Side-chain substitutions in a minibinder against a Blattabacterium LAGLIDADG domain protein

A binder at this site had to cover an extended nonpolar surface, formed largely by helical isoleucine, leucine and aromatic residues, while accommodating the charged side chains and exposed loop backbone around it. Burying nonpolar surface is generally favorable, but burying a polar group without a partner is costly. The target was a homing endonuclease LAGLIDADG domain-containing protein from Blattabacterium, and the sequence used may represent one domain of it.

Target sequence: MKKKFIQKFQINWNKVILYIRNHFYIEGEIDLIGIIYLIGIQELGKGKNIFLNREDKINILHISICRILEPFGYYRFIGRDREGWPHYLLKKDLPFLNKEEQSFLIKKAIIRYMSEENILEDIQKS

Starting minibinder (73 residues): MIDPRLNKLVKQALEFVDVSLALEEEVRKRGITTEEELRAAAEEVLEKSKKDGQEYQAYDLQLAFIYHFVIKQ

Predicted complex (target, then binder):
Amino acid sequence: MKKKFIQKFQINWNKVILYIRNHFYIEGEIDLIGIIYLIGIQELGKGKNIFLNREDKINILHISICRILEPFGYYRFIGRDREGWPHYLLKKDLPFLNKEEQSFLIKKAIIRYMSEENILEDIQKS
Amino acid sequence: MIDPRLNKLVKQALEFVDVSLALEEEVRKRGITTEEELRAAAEEVLEKSKKDGQEYQAYDLQLAFIYHFVIKQ
Repeated sequence: MKKKFIQKFQINWNKVILYIRNHFYIEGEIDLIGIIYLIGIQELGKGKNIFLNREDKINILHISICRILEPFGYYRFIGRDREGWPHYLLKKDLPFLNKEEQSFLIKKAIIRYMSEENILEDIQKS
Repeated sequence: MIDPRLNKLVKQALEFVDVSLALEEEVRKRGITTEEELRAAAEEVLEKSKKDGQEYQAYDLQLAFIYHFVIKQ
């Protein structure tokens, strides 16, 4: 039972990686933070990276984390400010997680996000 | 403002941001217009960080993003 769940998780994560590799023609390594950043840019809804200072880039990563963890109950979207930045309210404290548990939570959240956005068709068929 | 309970992710995020800022500065300073120039600049930035006792990495996805949203804009 747990072994089958881990295998399905890895299959779905490989689908995320393959999608990004094929869509952006990436031959090298695809890092987790790069994926989180891409999601954050998509959620901001504009290609406004020309004027993104250090704080803005950190904010992009922050809103991405909020967005992908929202279906898990940790955050709730509360609106956009005048500049278009989405804002989230912390609803449930994140548990204390070790390094592997943090990575697993974030990857699971990304898999769900990609499935909800119709990016990963057939995510559950393998 | 990433939740500090995700401490590994916070560290990786700050490194990602620092690499992005360094590369964008090189793009502006050198007038980089091609993907090949960007890759060469990335190798130089990462080599300098290595001399400073740090081993940052720039991944192809990060470079593709800079090319499409910073250079081609």

All structures, and all judgments of whether binding rose, fell or held steady, came from computation rather than measurement.

In the starting model, the binder's N-terminal loop lay against target His62, Leu94 and Gln102. Helix 1 crossed target Ile33 and Tyr37 and formed salt bridges with Arg54 and Lys57, while helix 3 covered the target's Ile26 loop and the neighboring helices. Each trial was made from, and compared with, the best design up to that point, termed the current lead.

Trial 1. With L61I in helix 3 and Q73K at the C terminus, predicted binding was essentially unchanged. Like leucine, the isoleucine touched target Gly34 and Ile35, but it exchanged Ile20 for Ile26 and Ile30, suggesting that this nonpolar patch accepted either shape. Neither residue at binder position 73 engaged the target consistently. The starting design remained the current lead.

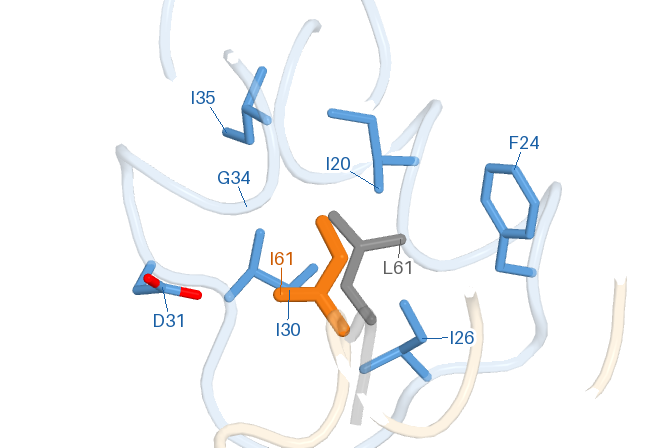
Close-up of L61I, with the old side chain in gray, the new one in orange and target residues, including Ile20, Ile26, Ile30 and Ile35, in blue. In every panel, a dashed line is a polar contact in that particular model; the description keeps to bonds found in a majority of the models.

Trial 2. L6V and N7Q, where the N-terminal loop entered helix 1, were predicted to impair binding severely. Binder Leu6 had rested against target Leu94 and Gln102, and binder Asn7 had hydrogen-bonded to Gln102 through both backbone and side chain. The variant could not be placed reliably on the target and was discarded. A shorter, branched side chain beside a longer amide may have disturbed this junction.

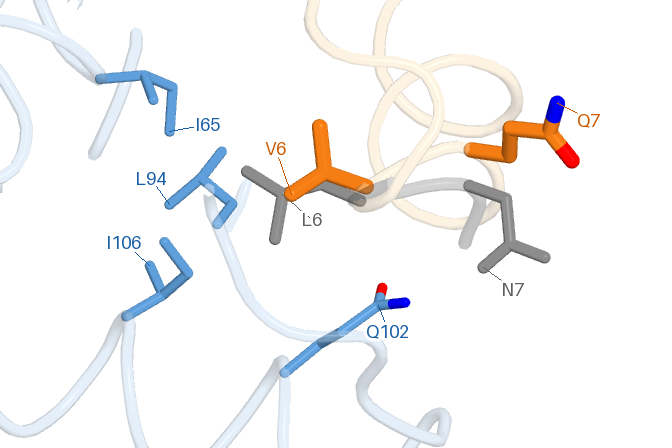
Close-up of L6V and N7Q with target Ile65, Leu94, Gln102 and Ile106.

Trial 3. R5V and L6S in the N-terminal loop, with A64Y in helix 3, gave a predicted loss. Binder Arg5 had lain along target Asp93, Leu94 and Phe96 and hydrogen-bonded to the Leu94 backbone, whereas valine only grazed Gln102. Binder Ser6 hydrogen-bonded to target Gln102 but gave up Leu94, and binder Tyr64 added target Phe24 to its contact with Ile26. Release of the target's Leu94 loop plausibly outweighed these additions, and the current lead was kept.

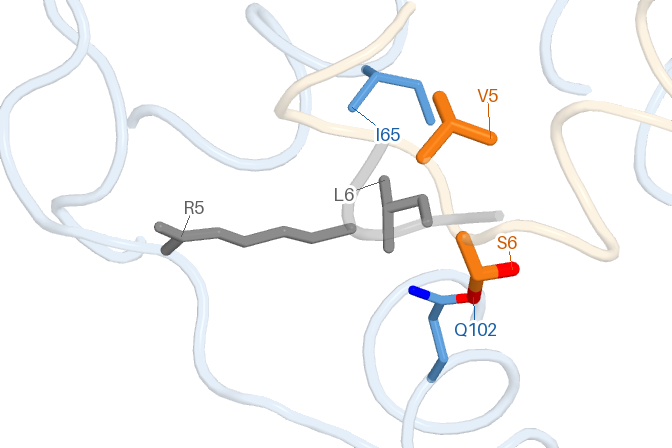
Close-up of R5V and L6S with target Ile65 and Gln102, the old binder superimposed on the new pose.

Trial 4. The predicted effect of A13T and E24F in helix 1, with D60A in helix 3, was strongly negative. Binder Glu24 had formed a salt bridge with target Lys57, and binder Asp60 had hydrogen-bonded to the backbone of target Gly28. Binder Ala13 had only brushed target Ile33 and Leu61. No dependable binding geometry emerged, so removal of the carboxylates was only a possible cause. None of the substitutions was retained.

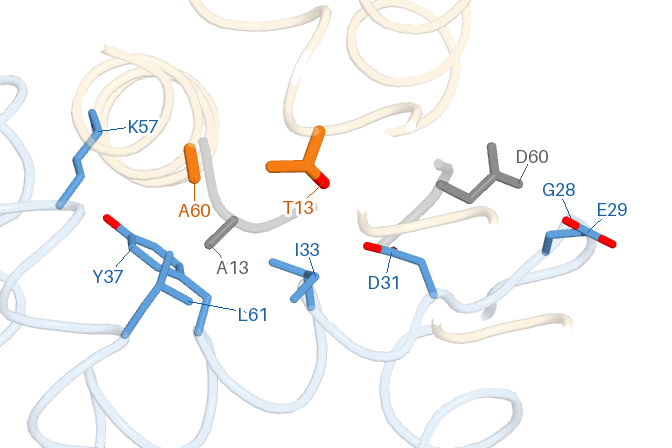
Close-up of D60A and A13T with target Gly28, Glu29, Ile33 and Leu61, the variant superimposed on the earlier design's pose.

Trial 5. K8S and E24D, both in helix 1, were predicted to improve binding. Binder Ser8 preserved the lysine's contact with target Lys99 and its backbone hydrogen bond to Gln102. Binder Asp24 kept the salt bridge to target Lys57 and also met target Phe51, as did binder Val27 and Arg28. Reduced charge repulsion near Lys99 or a closer fit at Phe51 could have contributed, but the effects were not separated. This variant became the current lead.

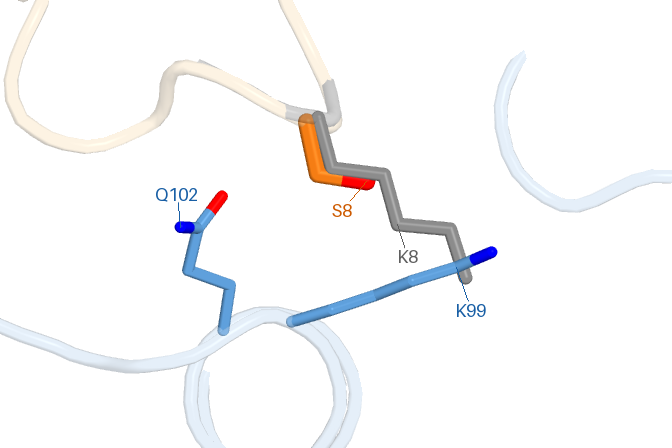
Close-up of K8S with target Lys99 and Gln102.

Trial 6. L6Y in the N-terminal loop and S20E in helix 1 produced a large predicted loss. Binder Tyr6 retained target Leu94 and Gln102 and reached Leu97, while binder Glu20 replaced a hydrogen bond to target Lys57 with a salt bridge and touched Tyr37. However, binder Asn7 lost its hydrogen bonds to target Gln102, suggesting that the bulky ring had displaced its neighbor. The variant was set aside.

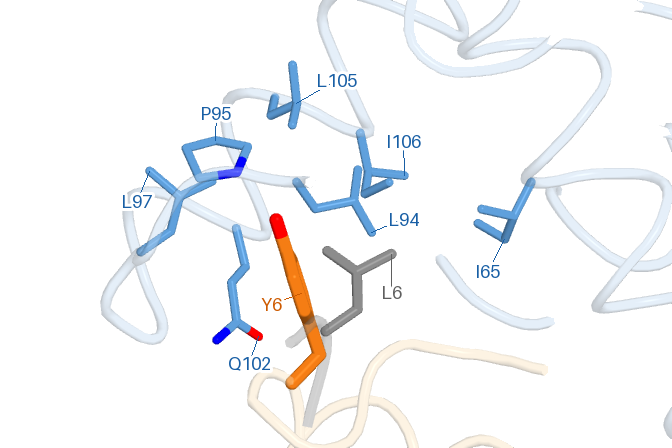
Close-up of L6Y with target Leu94, Leu97, Gln102 and Ile106.

Trial 7. With D3V in the N-terminal loop and L9M and V27N in helix 1, predicted binding was sharply reduced. Binder Val3 lost the aspartate's contact with target Leu94, and binder Asn27 scarcely reached target Phe51, against which valine had rested. Binder Met9 kept target Ile106 and added Ile33. The binder also shifted as a whole, and its Asp60 lost the hydrogen bond to target Gly28, so the loss could not be traced to one site. The current lead stood.

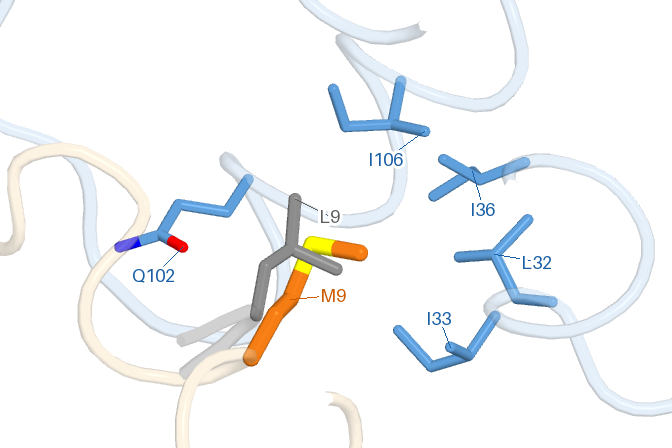
Close-up of L9M with target Ile33, Ile36, Gln102 and Ile106.

Trial 8. F16Y and the reversion D24E, both in helix 1, had a roughly neutral predicted effect. Binder Tyr16 met target Ile33, Gly34 and Tyr37 just as phenylalanine had, so the hydroxyl appeared to be tolerated. Binder Glu24 kept the salt bridge to target Lys57, although binder positions 24, 27 and 28 withdrew from target Phe51. This argued against those Phe51 contacts alone explaining trial 5. Neither substitution was adopted.

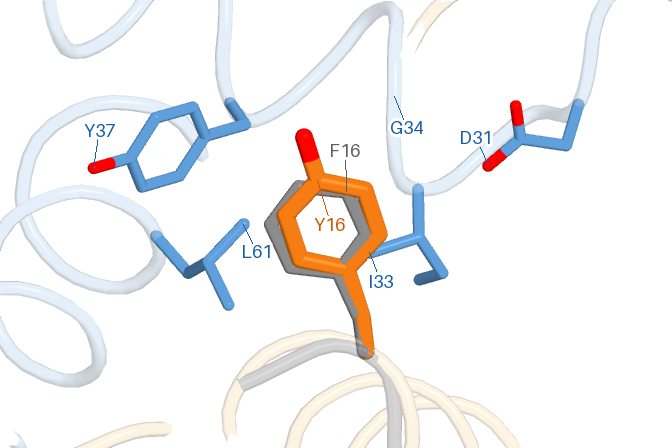
Close-up of F16Y with target Ile33, Gly34 and Tyr37.

Trial 9. I2E in the N-terminal loop, with N7L and L9V in helix 1, was predicted to impair binding greatly. Binder Ile2 had nestled against target Leu61, His62 and Ile65, a largely nonpolar surface on which glutamate found no lasting contact. Binder Leu7 lost the asparagine's hydrogen bonds to target Gln102, and the shorter Val9 only skimmed target Ile106. Each substitution weakened a local attachment and could have contributed. All were discarded.

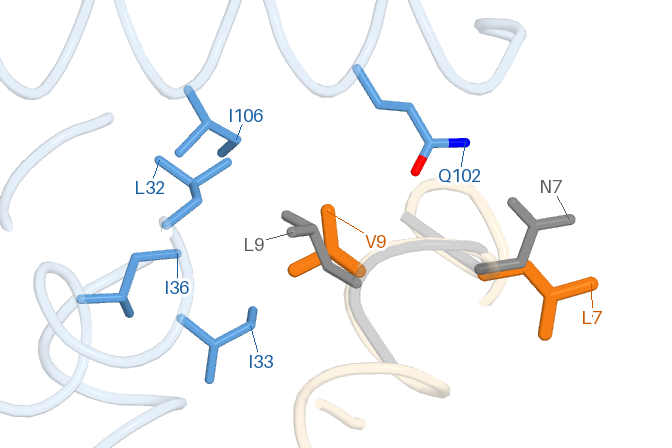
Close-up of L9V and N7L with target Ile33, Gln102 and Ile106.

Trial 10. M1Q at the N terminus, D24L in helix 1 and A64V in helix 3 gave a large predicted loss. In the current lead, the Met1 backbone hydrogen-bonded to target His62, Asp24 paired with target Lys57, and Ala64 sat against target Phe24 and Ile26. The variant's placement was too uncertain to assign contacts, and it was dropped. As in trial 4, a nonpolar residue at binder position 24 precluded the salt bridge, although neither trial isolated that change.

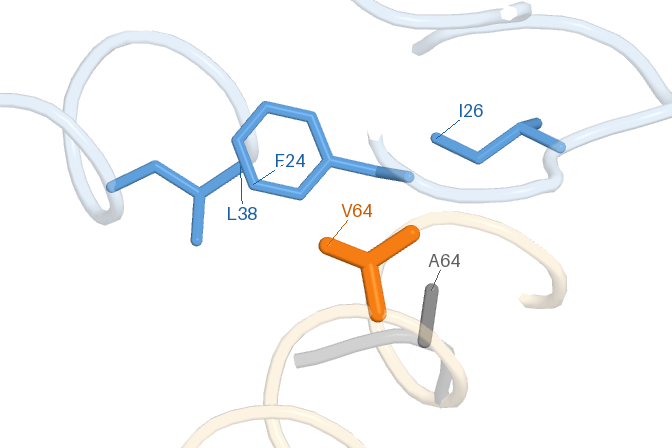
Close-up of A64V with target Phe24, Ile26 and Leu38.

Trial 11. The predicted effect of R28K in helix 1 and F69Y in helix 3 was positive. Binder position 28 touched target Phe51 both before and after, and position 69 likewise stayed against target Phe24. Elsewhere, binder Tyr56 lost its interactions with target Asp31. These contacts did not explain the predicted gain. Both substitutions entered the current lead.

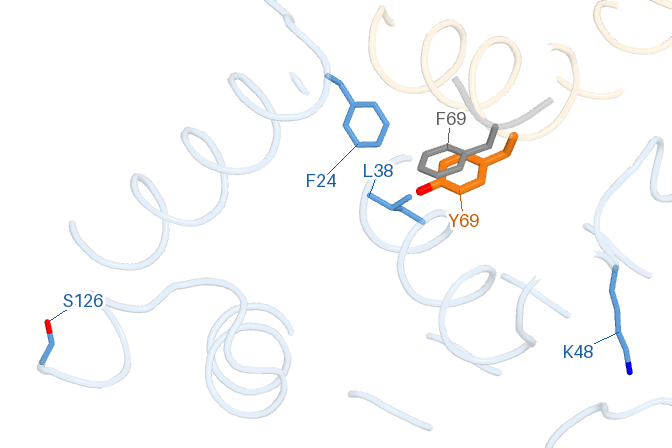
Close-up of F69Y with target Phe24, Leu38 and Lys48.

Trial 12. With N7S and A13Q in helix 1 and D60H in helix 3, predicted binding was reduced. Binder Ser7 preserved the hydrogen bonds to target Gln102, Gln13 made fuller contact with target Leu61 than alanine had, and His60 lay against target Gly28 instead of Ile26. Meanwhile, the binder's own Leu61 parted from target Ile20 and Phe24, and binder Ile2 from target His62. These mixed changes offered no clear cause, and the variant was not kept.

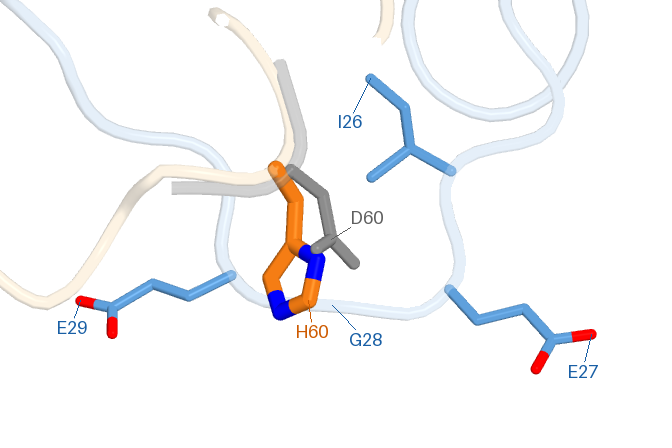
Close-up of D60H with target Ile26, Glu27, Gly28 and Glu29.

Trial 13. Y59S, in the loop before helix 3, together with F65L and the reversion Y69F within that helix, gave a predicted gain. Binder Ser59 stayed against target Glu29 and Asp31 and added a hydrogen bond to Asp31, while binder Asp60 gained hydrogen bonds to the Glu29 backbone. Binder Leu65 kept target Tyr37 but traded Ile41 for Leu38, and binder Phe69 spanned target Phe24, Leu38 and Ile41. The smaller side chains may jointly have let helix 3 settle more closely, even though binder Leu61 again left target Ile20 and Phe24. The variant became the current lead.

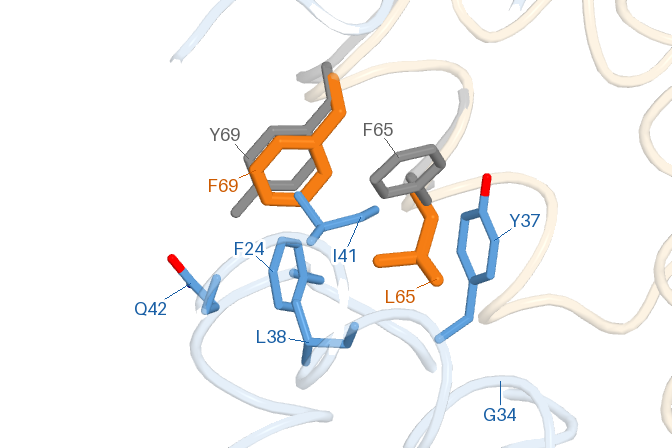
Close-up of Y69F and F65L with target Phe24, Tyr37, Leu38 and Ile41.

Trial 14. L61M and F69Y in helix 3 left predicted binding about the same. Binder Met61 extended the leucine's contacts to target Ile20 and Leu38, and binder Tyr69 kept its nonpolar partners while hydrogen-bonding to target Gln42. Binder Asp60, however, lost its hydrogen bonds to target Glu29, so gains and losses may have cancelled. The current lead was retained.

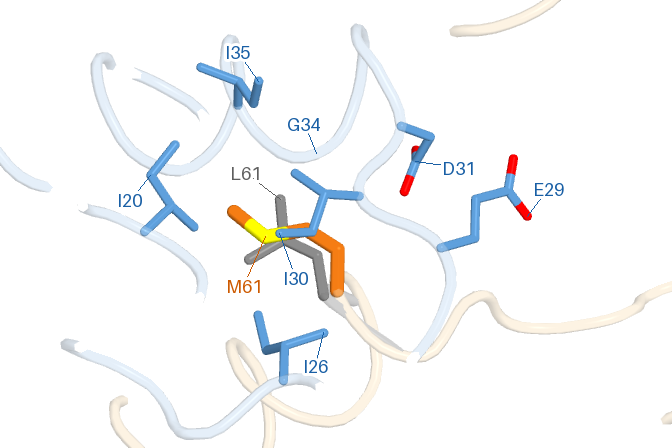
Close-up of L61M with target Ile20, Ile26, Ile30 and Ile35.

Trial 15. D24E in helix 1 and D60E in helix 3 were predicted to have little effect on binding. Binder Glu24 kept target Lys57 and Phe51 and added a hydrogen bond to the Phe51 backbone. Binder Glu60 hydrogen-bonded to the backbone of target Glu27 and Gly28 rather than Gly28 and Glu29, and binder Ser20 lost its hydrogen bond to target Lys57. The longer acids apparently rearranged the polar contacts without net benefit, and neither was carried forward.

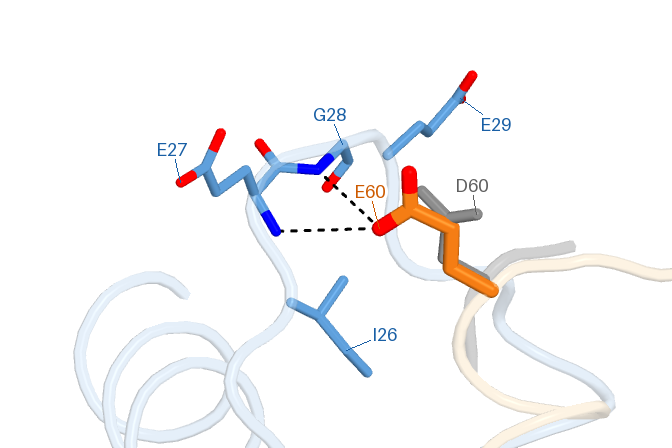
Close-up of D60E with target Ile26, Glu27, Gly28 and Glu29.

Trial 16. With D3N and Q73N in the terminal loops, predicted binding was effectively unchanged. Binder Asn3 remained against target Leu94 and gained a hydrogen bond to Tyr75, suggesting that a negative charge was unnecessary there. Binder Asn73 hardly reached target Ile50, which the longer glutamine had contacted. Neither substitution was adopted.

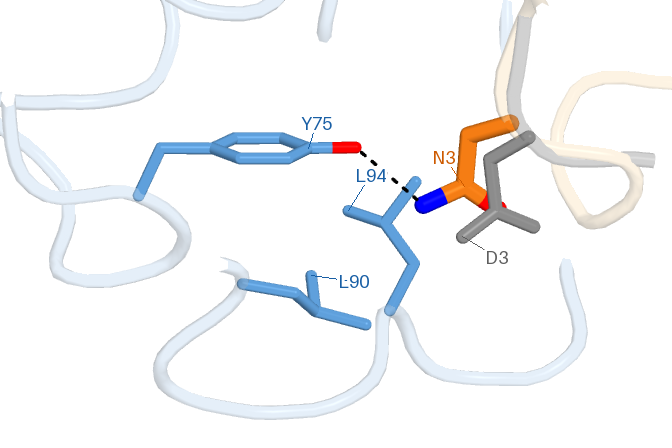
Close-up of D3N with target Tyr75, Leu90 and Leu94.

The best design overall was that of trial 13, whose predicted binding was greatly improved over the start and whose interface was modelled with confidence. It carried K8S, E24D, R28K, Y59S and F65L, with position 69 restored to phenylalanine.

Final sequence: MIDPRLNSLVKQALEFVDVSLALDEEVKKRGITTEEELRAAAEEVLEKSKKDGQEYQASDLQLALIYHFVIKQ

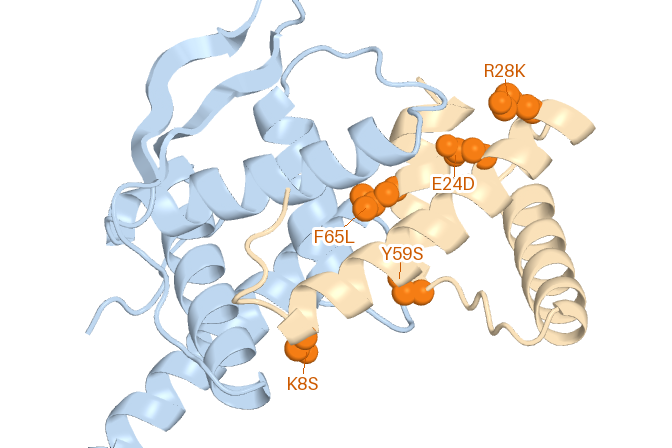
The whole final complex, with the target in pale blue, the binder in pale orange and side chains that differ from the start as orange spheres.

Because every trial combined substitutions, preferences at single positions remained inferences. At the binder's N-terminal end, the predictions favored aliphatic residues at positions 2, 6 and 9 against target Ile65, Leu94 and Ile106, respectively. They also favored arginine at position 5 along the target's Leu94 loop, a compact hydrogen-bonding residue at 7 for target Gln102, and serine at 8 beside target Lys99. Further along helix 1, they favored an aromatic ring at 16 against target Ile33 and Tyr37 and an acid of either length at 24 for target Lys57. Binder Val27 and Lys28 covered target Phe51, and binder Asp18, never varied, paired with target Arg54.

Around helix 3, the favored arrangement was serine at 59 for target Asp31, an acid at 60 for the backbone around target Gly28, and leucine, isoleucine or methionine at 61. Alanine at 64, leucine at 65 and an aromatic ring at 69 covered the nonpolar surface around target Phe24 and Leu38. The predictions disfavored variants that resized binder Leu6 or Leu9, put a charge at position 2, enlarged Ala64, or removed the acid at 24 or 60, even where new contacts formed.